Designing a minibinder against a Hyphomicrobiales histidine kinase

A tyrosine, offering both an aromatic ring and a hydrogen-bonding hydroxyl, sits in a largely nonpolar helical patch on the target. That target is a histidine kinase from Hyphomicrobiales, possibly a single domain of it, and the binder is a 69-residue minibinder with three helices.

Target: MIEPDRVEHAPPTSAPDVSKSGELISVPERDLLCALSYVHLACGQSAQSLALLRIAAREHSQDVDLLRILAYTLISEGLGDEALDVLDRLDVLDAQPSSRVPLTLLRSHALRQAGRMTEAREVFQRYVSLRGSAALVNQQ

Starting binder: MKKLKDFSPEEREALRAIAQEKIEGTAASGNPEKAEKYRERFERAMESDEPWRVFDEFLAELFEEEEAA

Modelled complex:
Amino acid sequence: MIEPDRVEHAPPTSAPDVSKSGELISVPERDLLCALSYVHLACGQSAQSLALLRIAAREHSQDVDLLRILAYTLISEGLGDEALDVLDRLDVLDAQPSSRVPLTLLRSHALRQAGRMTEAREVFQRYVSLRGSAALVNQQ
Amino acid sequence: MKKLKDFSPEEREALRAIAQEKIEGTAASGNPEKAEKYRERFERAMESDEPWRVFDEFLAELFEEEEAA
């Protein structure tokens, strides 16, 4: 029987995938930006860390790990008002019990940087209470 | 977040180069004690299962000093 053999076309099964703009940051690229920002922050270079985090946060604004680092870095740069916005999002998104103590401390510092001193003191007293309760549990 | 210990050897070497440059520069500018603190913080973060917690401990200490002033 005759065998057709000269068809080079593949039928277009191209996905109806509507491509995004070329500005999206992939998960591996976000991970590397977070790692770089973490290293900069560890070495006292919070301005460099913040620059990288702002790039990463554009497409990954619901990422709890990213938001935690971003809040730290904003406070390190003295940007308390911005940090409070991030901390409000973390109050909704971050369900880890181990995050509660450090996030409360960060909020007290952000409130101070924003000039909200009465609230800052109240939140700091809450941090002290939470820290003491966590220490008592660990002693058991 | 991807743990720093889980990055490729090439990526980890790049992270070490960035940290080492800052650590050496800090020591050369007359702050060897601060350079050693940066080194300890960096090395702990590179191997930690909870790198967020390592930063948290160091930054909380610094913030408490600013609050007390």

All structures and binding effects described here are computed, not measured.

The tyrosine is target Y38, and binder M1, L4 and P51 initially gather around it. Binder helices 1 and 2 cover target A35 through Q45, while helix 3 reaches across target Y72 toward H109. Substitutions always refer to the binder. Each variant is made from and compared with the reference, the best design so far, and is carried forward only if it improves the prediction.

F42→I + F55→Y + E64→H leaves predicted binding about the same. On helix 2, I42 keeps target V39 and adds C43. On helix 3, position 55 trades target L41 and A42 for Y38, I69 and Y72, while position 64 has no steady partner either way. One set of packing contacts may simply be replacing an equivalent one.

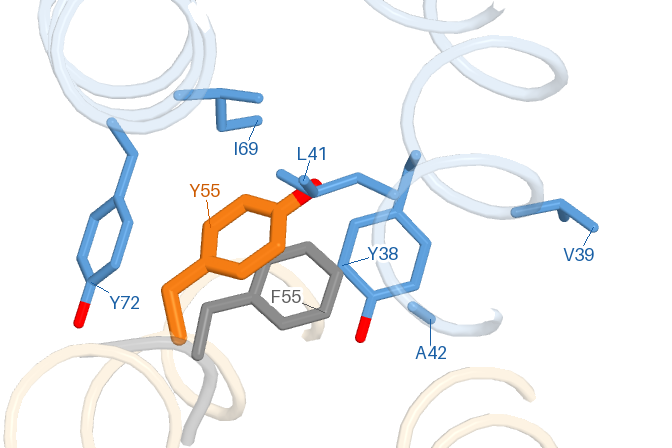
F55→Y, with the old side chain in gray, the new one in orange, and target residues including Y38, I69 and Y72 in blue. In every panel, a dashed line is a polar contact in that particular model; the discussion ignores those that don't recur across predictions.

M1→R is predicted to bind worse. In the binder's N-terminal loop, methionine lies against target C34, Y38, D65 and I69, whereas arginine only grazes target D31. A charged tip probably suits this mostly nonpolar spot poorly.

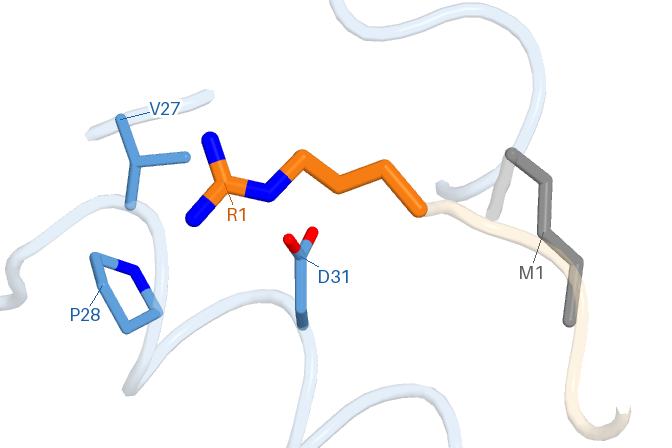
M1→R near target V27, P28 and D31, with the old binder laid onto the new pose.

L59→A + F63→Y + E64→D, all on helix 3, has a neutral predicted effect. The smaller A59 still touches target Y72. Position 63 keeps target H109 and exchanges L106 for R112 and F124, and binder D64 finds no steady partner.

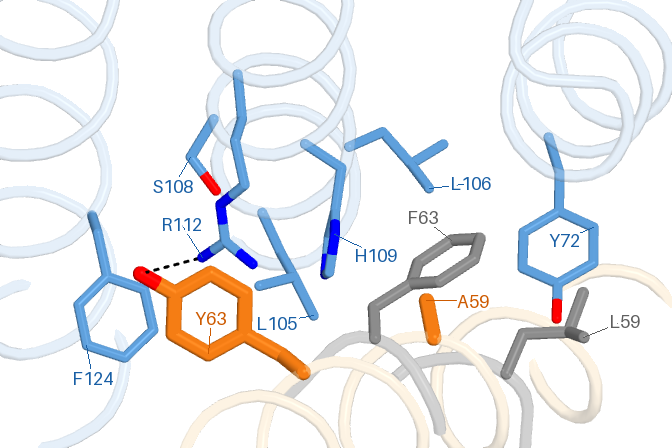
F63→Y and L59→A with target Y72, L106, H109, R112 and F124.

With K2→G, predicted binding is much weaker. The loop lysine rests against target D31, but glycine only brushes target Y38 and D65. Binder M1 also loses target Y38, and binder L15 loses target L36. Glycine removes a side chain and frees the backbone, which may unsettle the whole N-terminus.

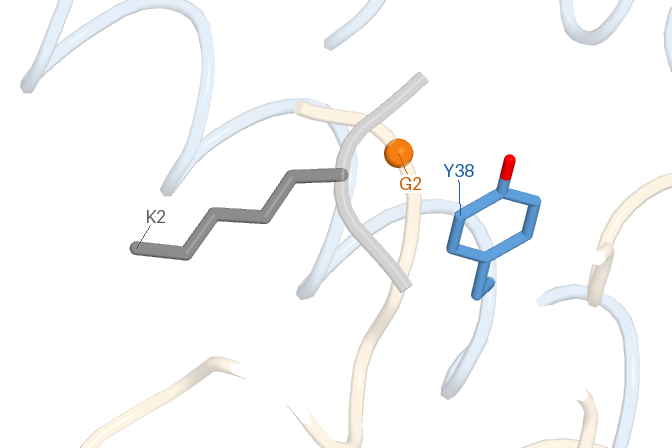
K2→G near target Y38, with the old binder laid onto the new pose.

F63→Y alone makes little difference to predicted binding. The ring moves from target L106 and H109 to L105 and F124, suggesting that this end of helix 3 accepts either aromatic side chain.

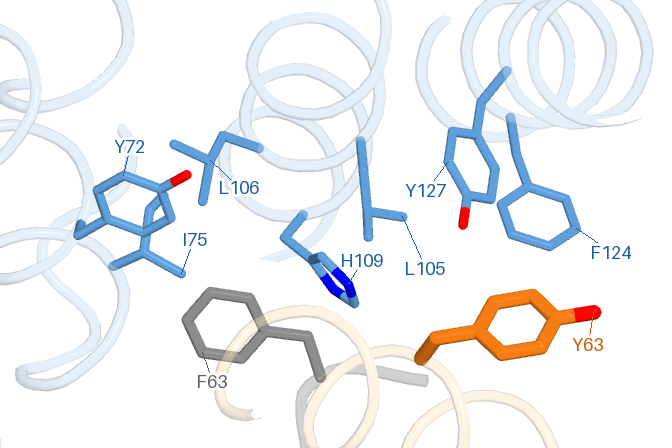
F63→Y among target L105, L106, H109 and F124.

L15→F + F55→M + D56→Q is predicted to bind better and becomes the reference. On helix 1, the larger F15 keeps target A35, L36 and V39 and extends to L32. Flexible M55 leaves target L41 and A42 for Y38, I69 and Y72, and Q56 hydrogen-bonds to target Y127, where aspartate had no steady contact. Binder I18, A45 and L59 also gain contacts with target V39, Y38 and L105, respectively. Fuller nonpolar coverage is a plausible reason, but no single substitution can take the credit.

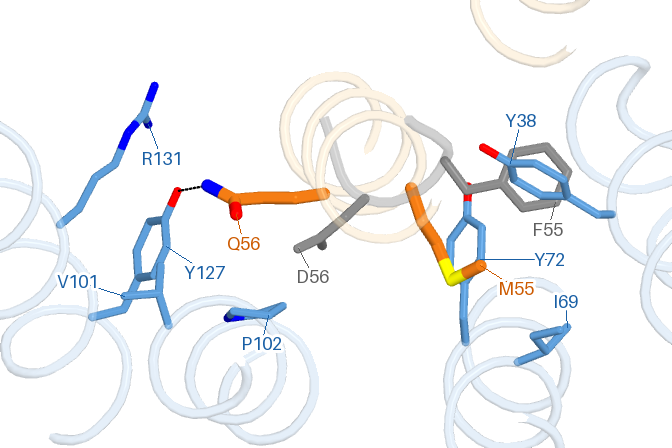
F55→M and D56→Q with target Y38, I69, Y72 and Y127.

W52→Y, on helix 3, leaves predicted binding essentially unchanged. Tryptophan lies against target R68, P102 and L106. Tyrosine keeps R68, hydrogen-bonds to target D65 and makes a backbone hydrogen bond with target Y72. These gains may be offset by lost packing and a lost salt bridge between binder E66 and target R112.

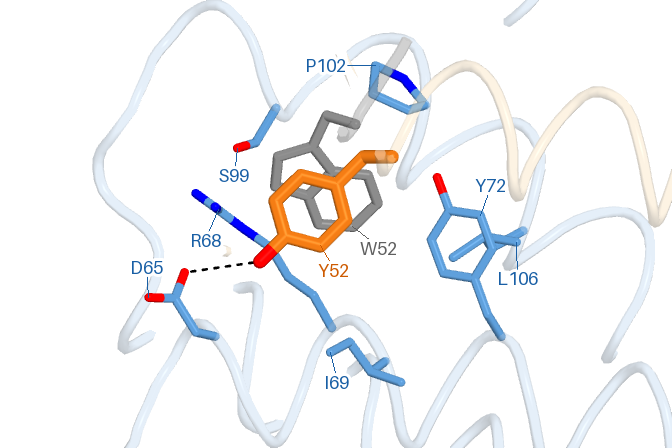
W52→Y with target D65, R68, Y72 and P102.

For M1→W + R41→Q, the predicted effect is strongly negative. W1 retains methionine's contacts with target Y38, D65 and I69. On helix 2, Q41 keeps the hydrogen bond to the backbone of target A42 but loses the one to L41. Binder I18 and F58 lose target V39 and Y72, respectively, while binder L4 and I23 gain contacts. These modest changes do not explain so large a drop.

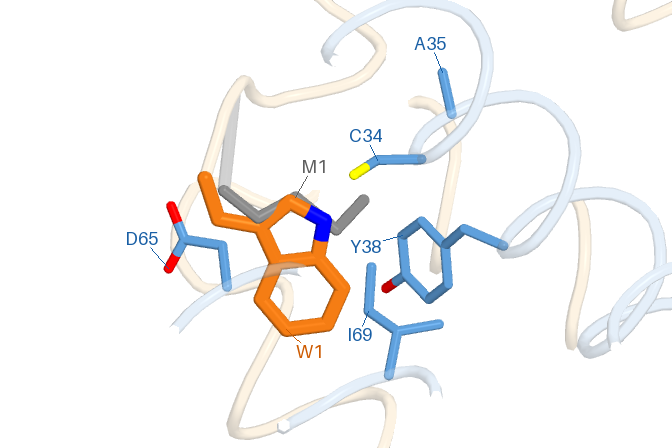
M1→W beside target C34, Y38, D65 and I69.

M1→N + Y38→M is predicted to bind worse. Short, polar N1 gives up target Y38 and I69 and hardly reaches D65. The binder's own Y38, on helix 2, covers target C43 and G44, whereas methionine there reaches only C43. The loss at position 1 resembles that with M1→R, though either substitution could contribute.

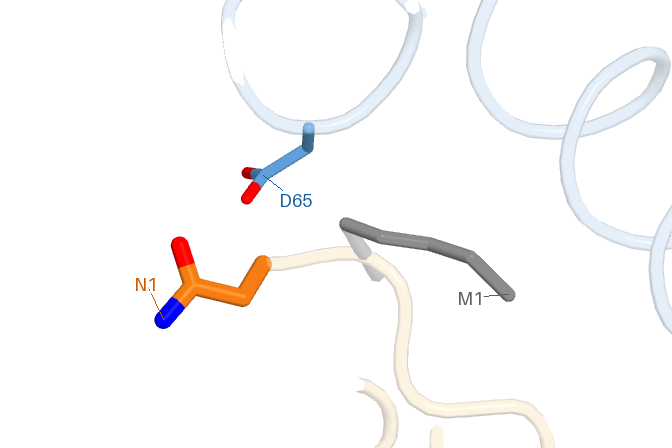
M1→N near target D65, with the old binder laid onto the new pose.

M1→R + I18→N + M55→I gives much weaker predicted binding. In the reference, binder M1 and M55 both touch target Y38 and I69, and I18 on helix 1 touches target V39. The variant cannot be placed reliably, so its contacts are unknown. M1→R is already unfavorable alone, and a polar residue at position 18 may add to the cost.

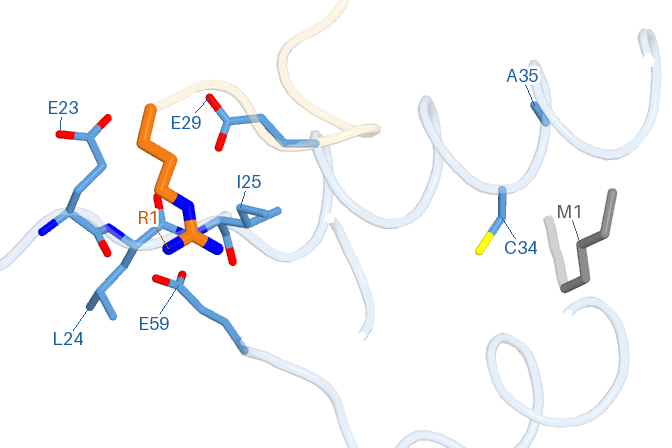
M1→R with target residues including E29, C34 and A35, with the variant laid onto the earlier design's pose.

W52→D is predicted to bind about as well as the reference. The ring's packing on target R68, P102 and L106 gives way to a salt bridge with R68, close to the like charge of target D65. As with tyrosine, polar interactions seem able to stand in for tryptophan's bulk.

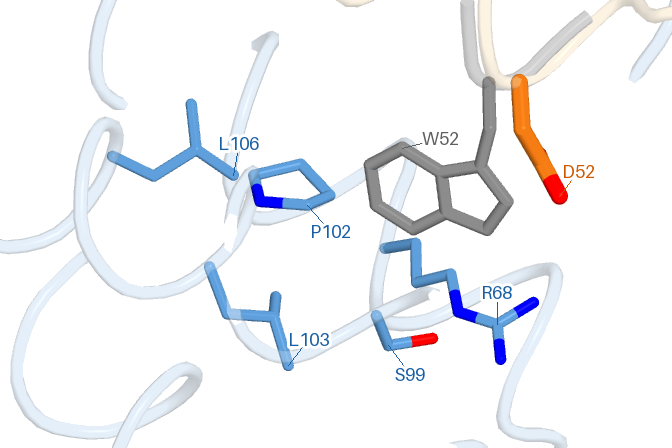
W52→D with target R68, P102 and L106.

With K22→L + M55→D + Q56→P, predicted binding stays about level. On helix 1, L22 adds target H40 to C43 and Q45. Positions 55 and 56 lose their steady contacts, the binder shifts, and its W52 picks up target Y38 and D65. Such rearrangement may compensate, so M55 and Q56 do not appear indispensable.

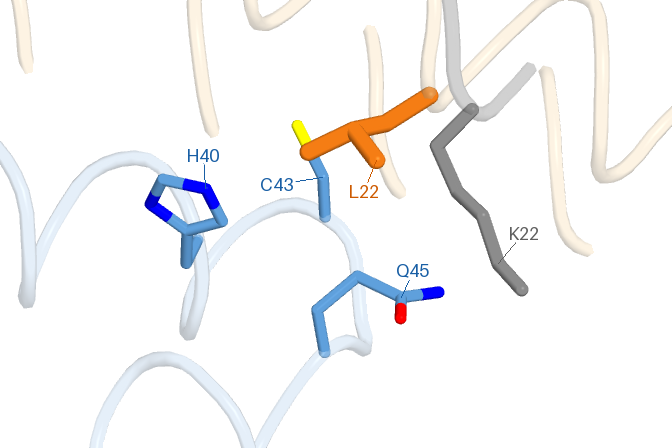
K22→L beside target H40, C43 and Q45.

F58→W has a positive predicted effect and is carried forward. On helix 3, phenylalanine touches target A42 and Y72, and tryptophan keeps both while reaching Y38 and L41. Binder L4 also gains target V39. Here the credit belongs to one substitution, probably because the broader ring fills more of the space between the target's tyrosines.

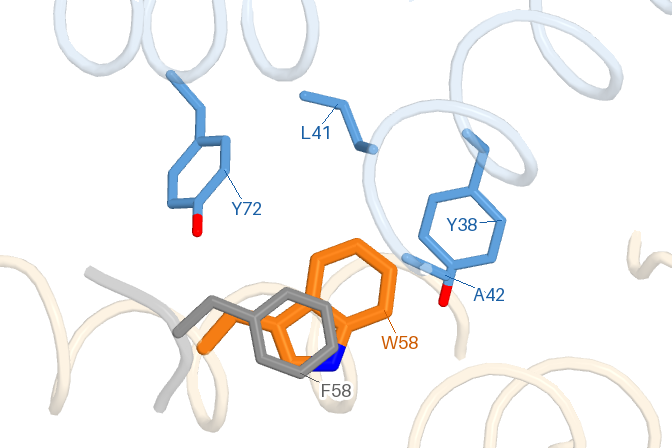
F58→W among target Y38, L41, A42 and Y72.

K22→T brings no clear change in predicted binding. Threonine touches target C43 and Q45 just as lysine does, so this contact apparently needs neither length nor positive charge.

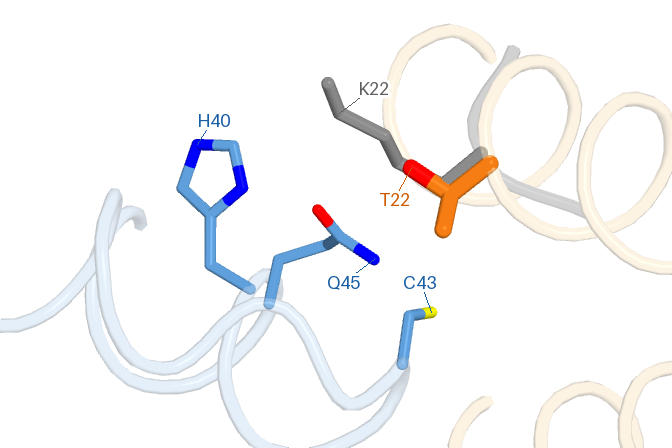
K22→T beside target H40, C43 and Q45.

With K22→R + L59→I, predicted binding is stronger, and this variant becomes the reference. R22 keeps target C43 and Q45 and adds a hydrogen bond to the C43 backbone, a good match for arginine's donor-rich tip. I59 touches the same target residues as leucine: Y72, P102, L105 and L106. Binder W52 gains target S99, while binder R41 loses its hydrogen bonds to the target backbone. The new bond or a snugger fit of isoleucine could be responsible, as neither substitution is tested alone.

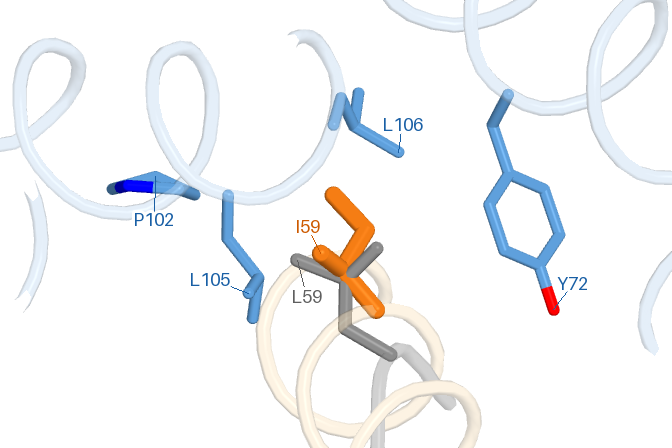
L59→I against target Y72, P102, L105 and L106.

L4→F + F7→M + I18→F has a negative predicted effect. F4 in the loop and F18 on helix 1 reach no new partners despite their bulk. The loop's F7 covers target D31, L32 and A35, but methionine only skims A35. Binder M1 also loses target I69, and binder R22 loses its hydrogen bond. Both removal of the F7 ring and crowding by the new rings are possible causes.

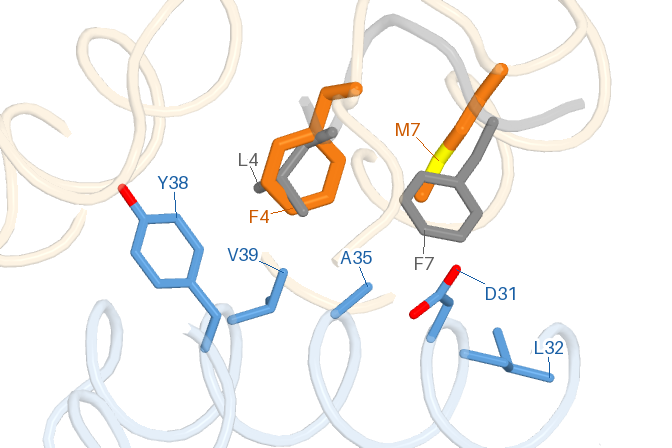
L4→F and F7→M with target D31, L32, A35, Y38 and V39.

F7→W + A19→D is predicted to bind much worse. W7 keeps target A35 but loses D31 and L32. On helix 1, alanine lightly touches target V39 and C43, while aspartate puts a charge against nonpolar V39. Binder M1 loses target I69 and its backbone hydrogen bond with D65, and binder L4 loses target Y38. A displaced loop and a poorly solvated charge may both contribute.

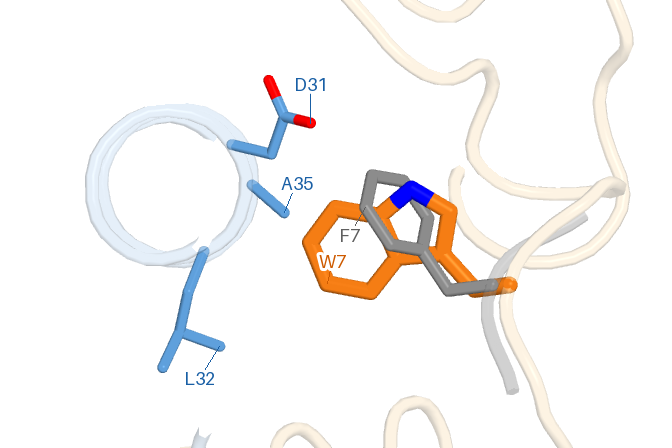
F7→W near target D31, L32 and A35, with the old binder laid onto the new pose.

The best design overall carries L15→F + K22→R + F55→M + D56→Q + F58→W + L59→I. It is predicted to bind far better than the starting binder, and its interface is modelled with confidence.

Final binder: MKKLKDFSPEEREAFRAIAQERIEGTAASGNPEKAEKYRERFERAMESDEPWRVMQEWIAELFEEEEAA

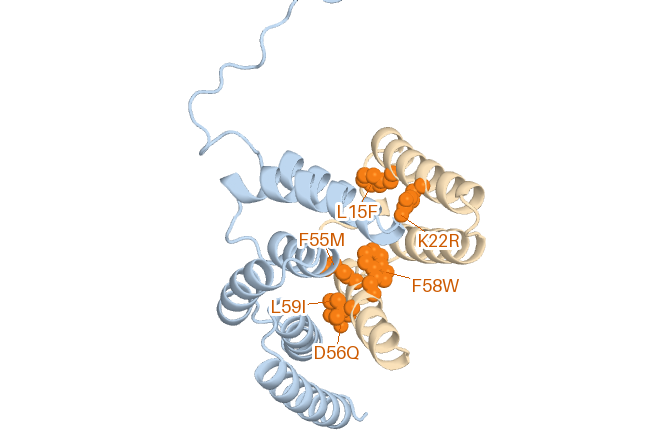
The whole final complex, with the target in pale blue, the binder in pale orange and the side chains that differ from the start as orange spheres.

The predictions favor a binder that surrounds target Y38 and covers the nearby nonpolar surface. In the binder's N-terminal loop, that means keeping methionine at position 1 against target Y38 and I69, lysine at 2 against target D31, and leucine at 4 and phenylalanine at 7 over target A35. Tryptophan at 58, spanning target Y38 and Y72, is the clearest individual gain. Nonpolar F15, M55 and I59, polar Q56 and hydrogen-bonding R22 are supported only as parts of combinations.

Binder position 52 accepts aromatic or acidic side chains, 63 takes phenylalanine or tyrosine, and 22, 55 and 56 also show some tolerance. The predictions argue against arginine at position 1 and glycine at 2. On the less direct evidence of combined substitutions, they also disfavor other replacements of binder M1 or F7, and polar or charged side chains at 18 and 19, facing target V39.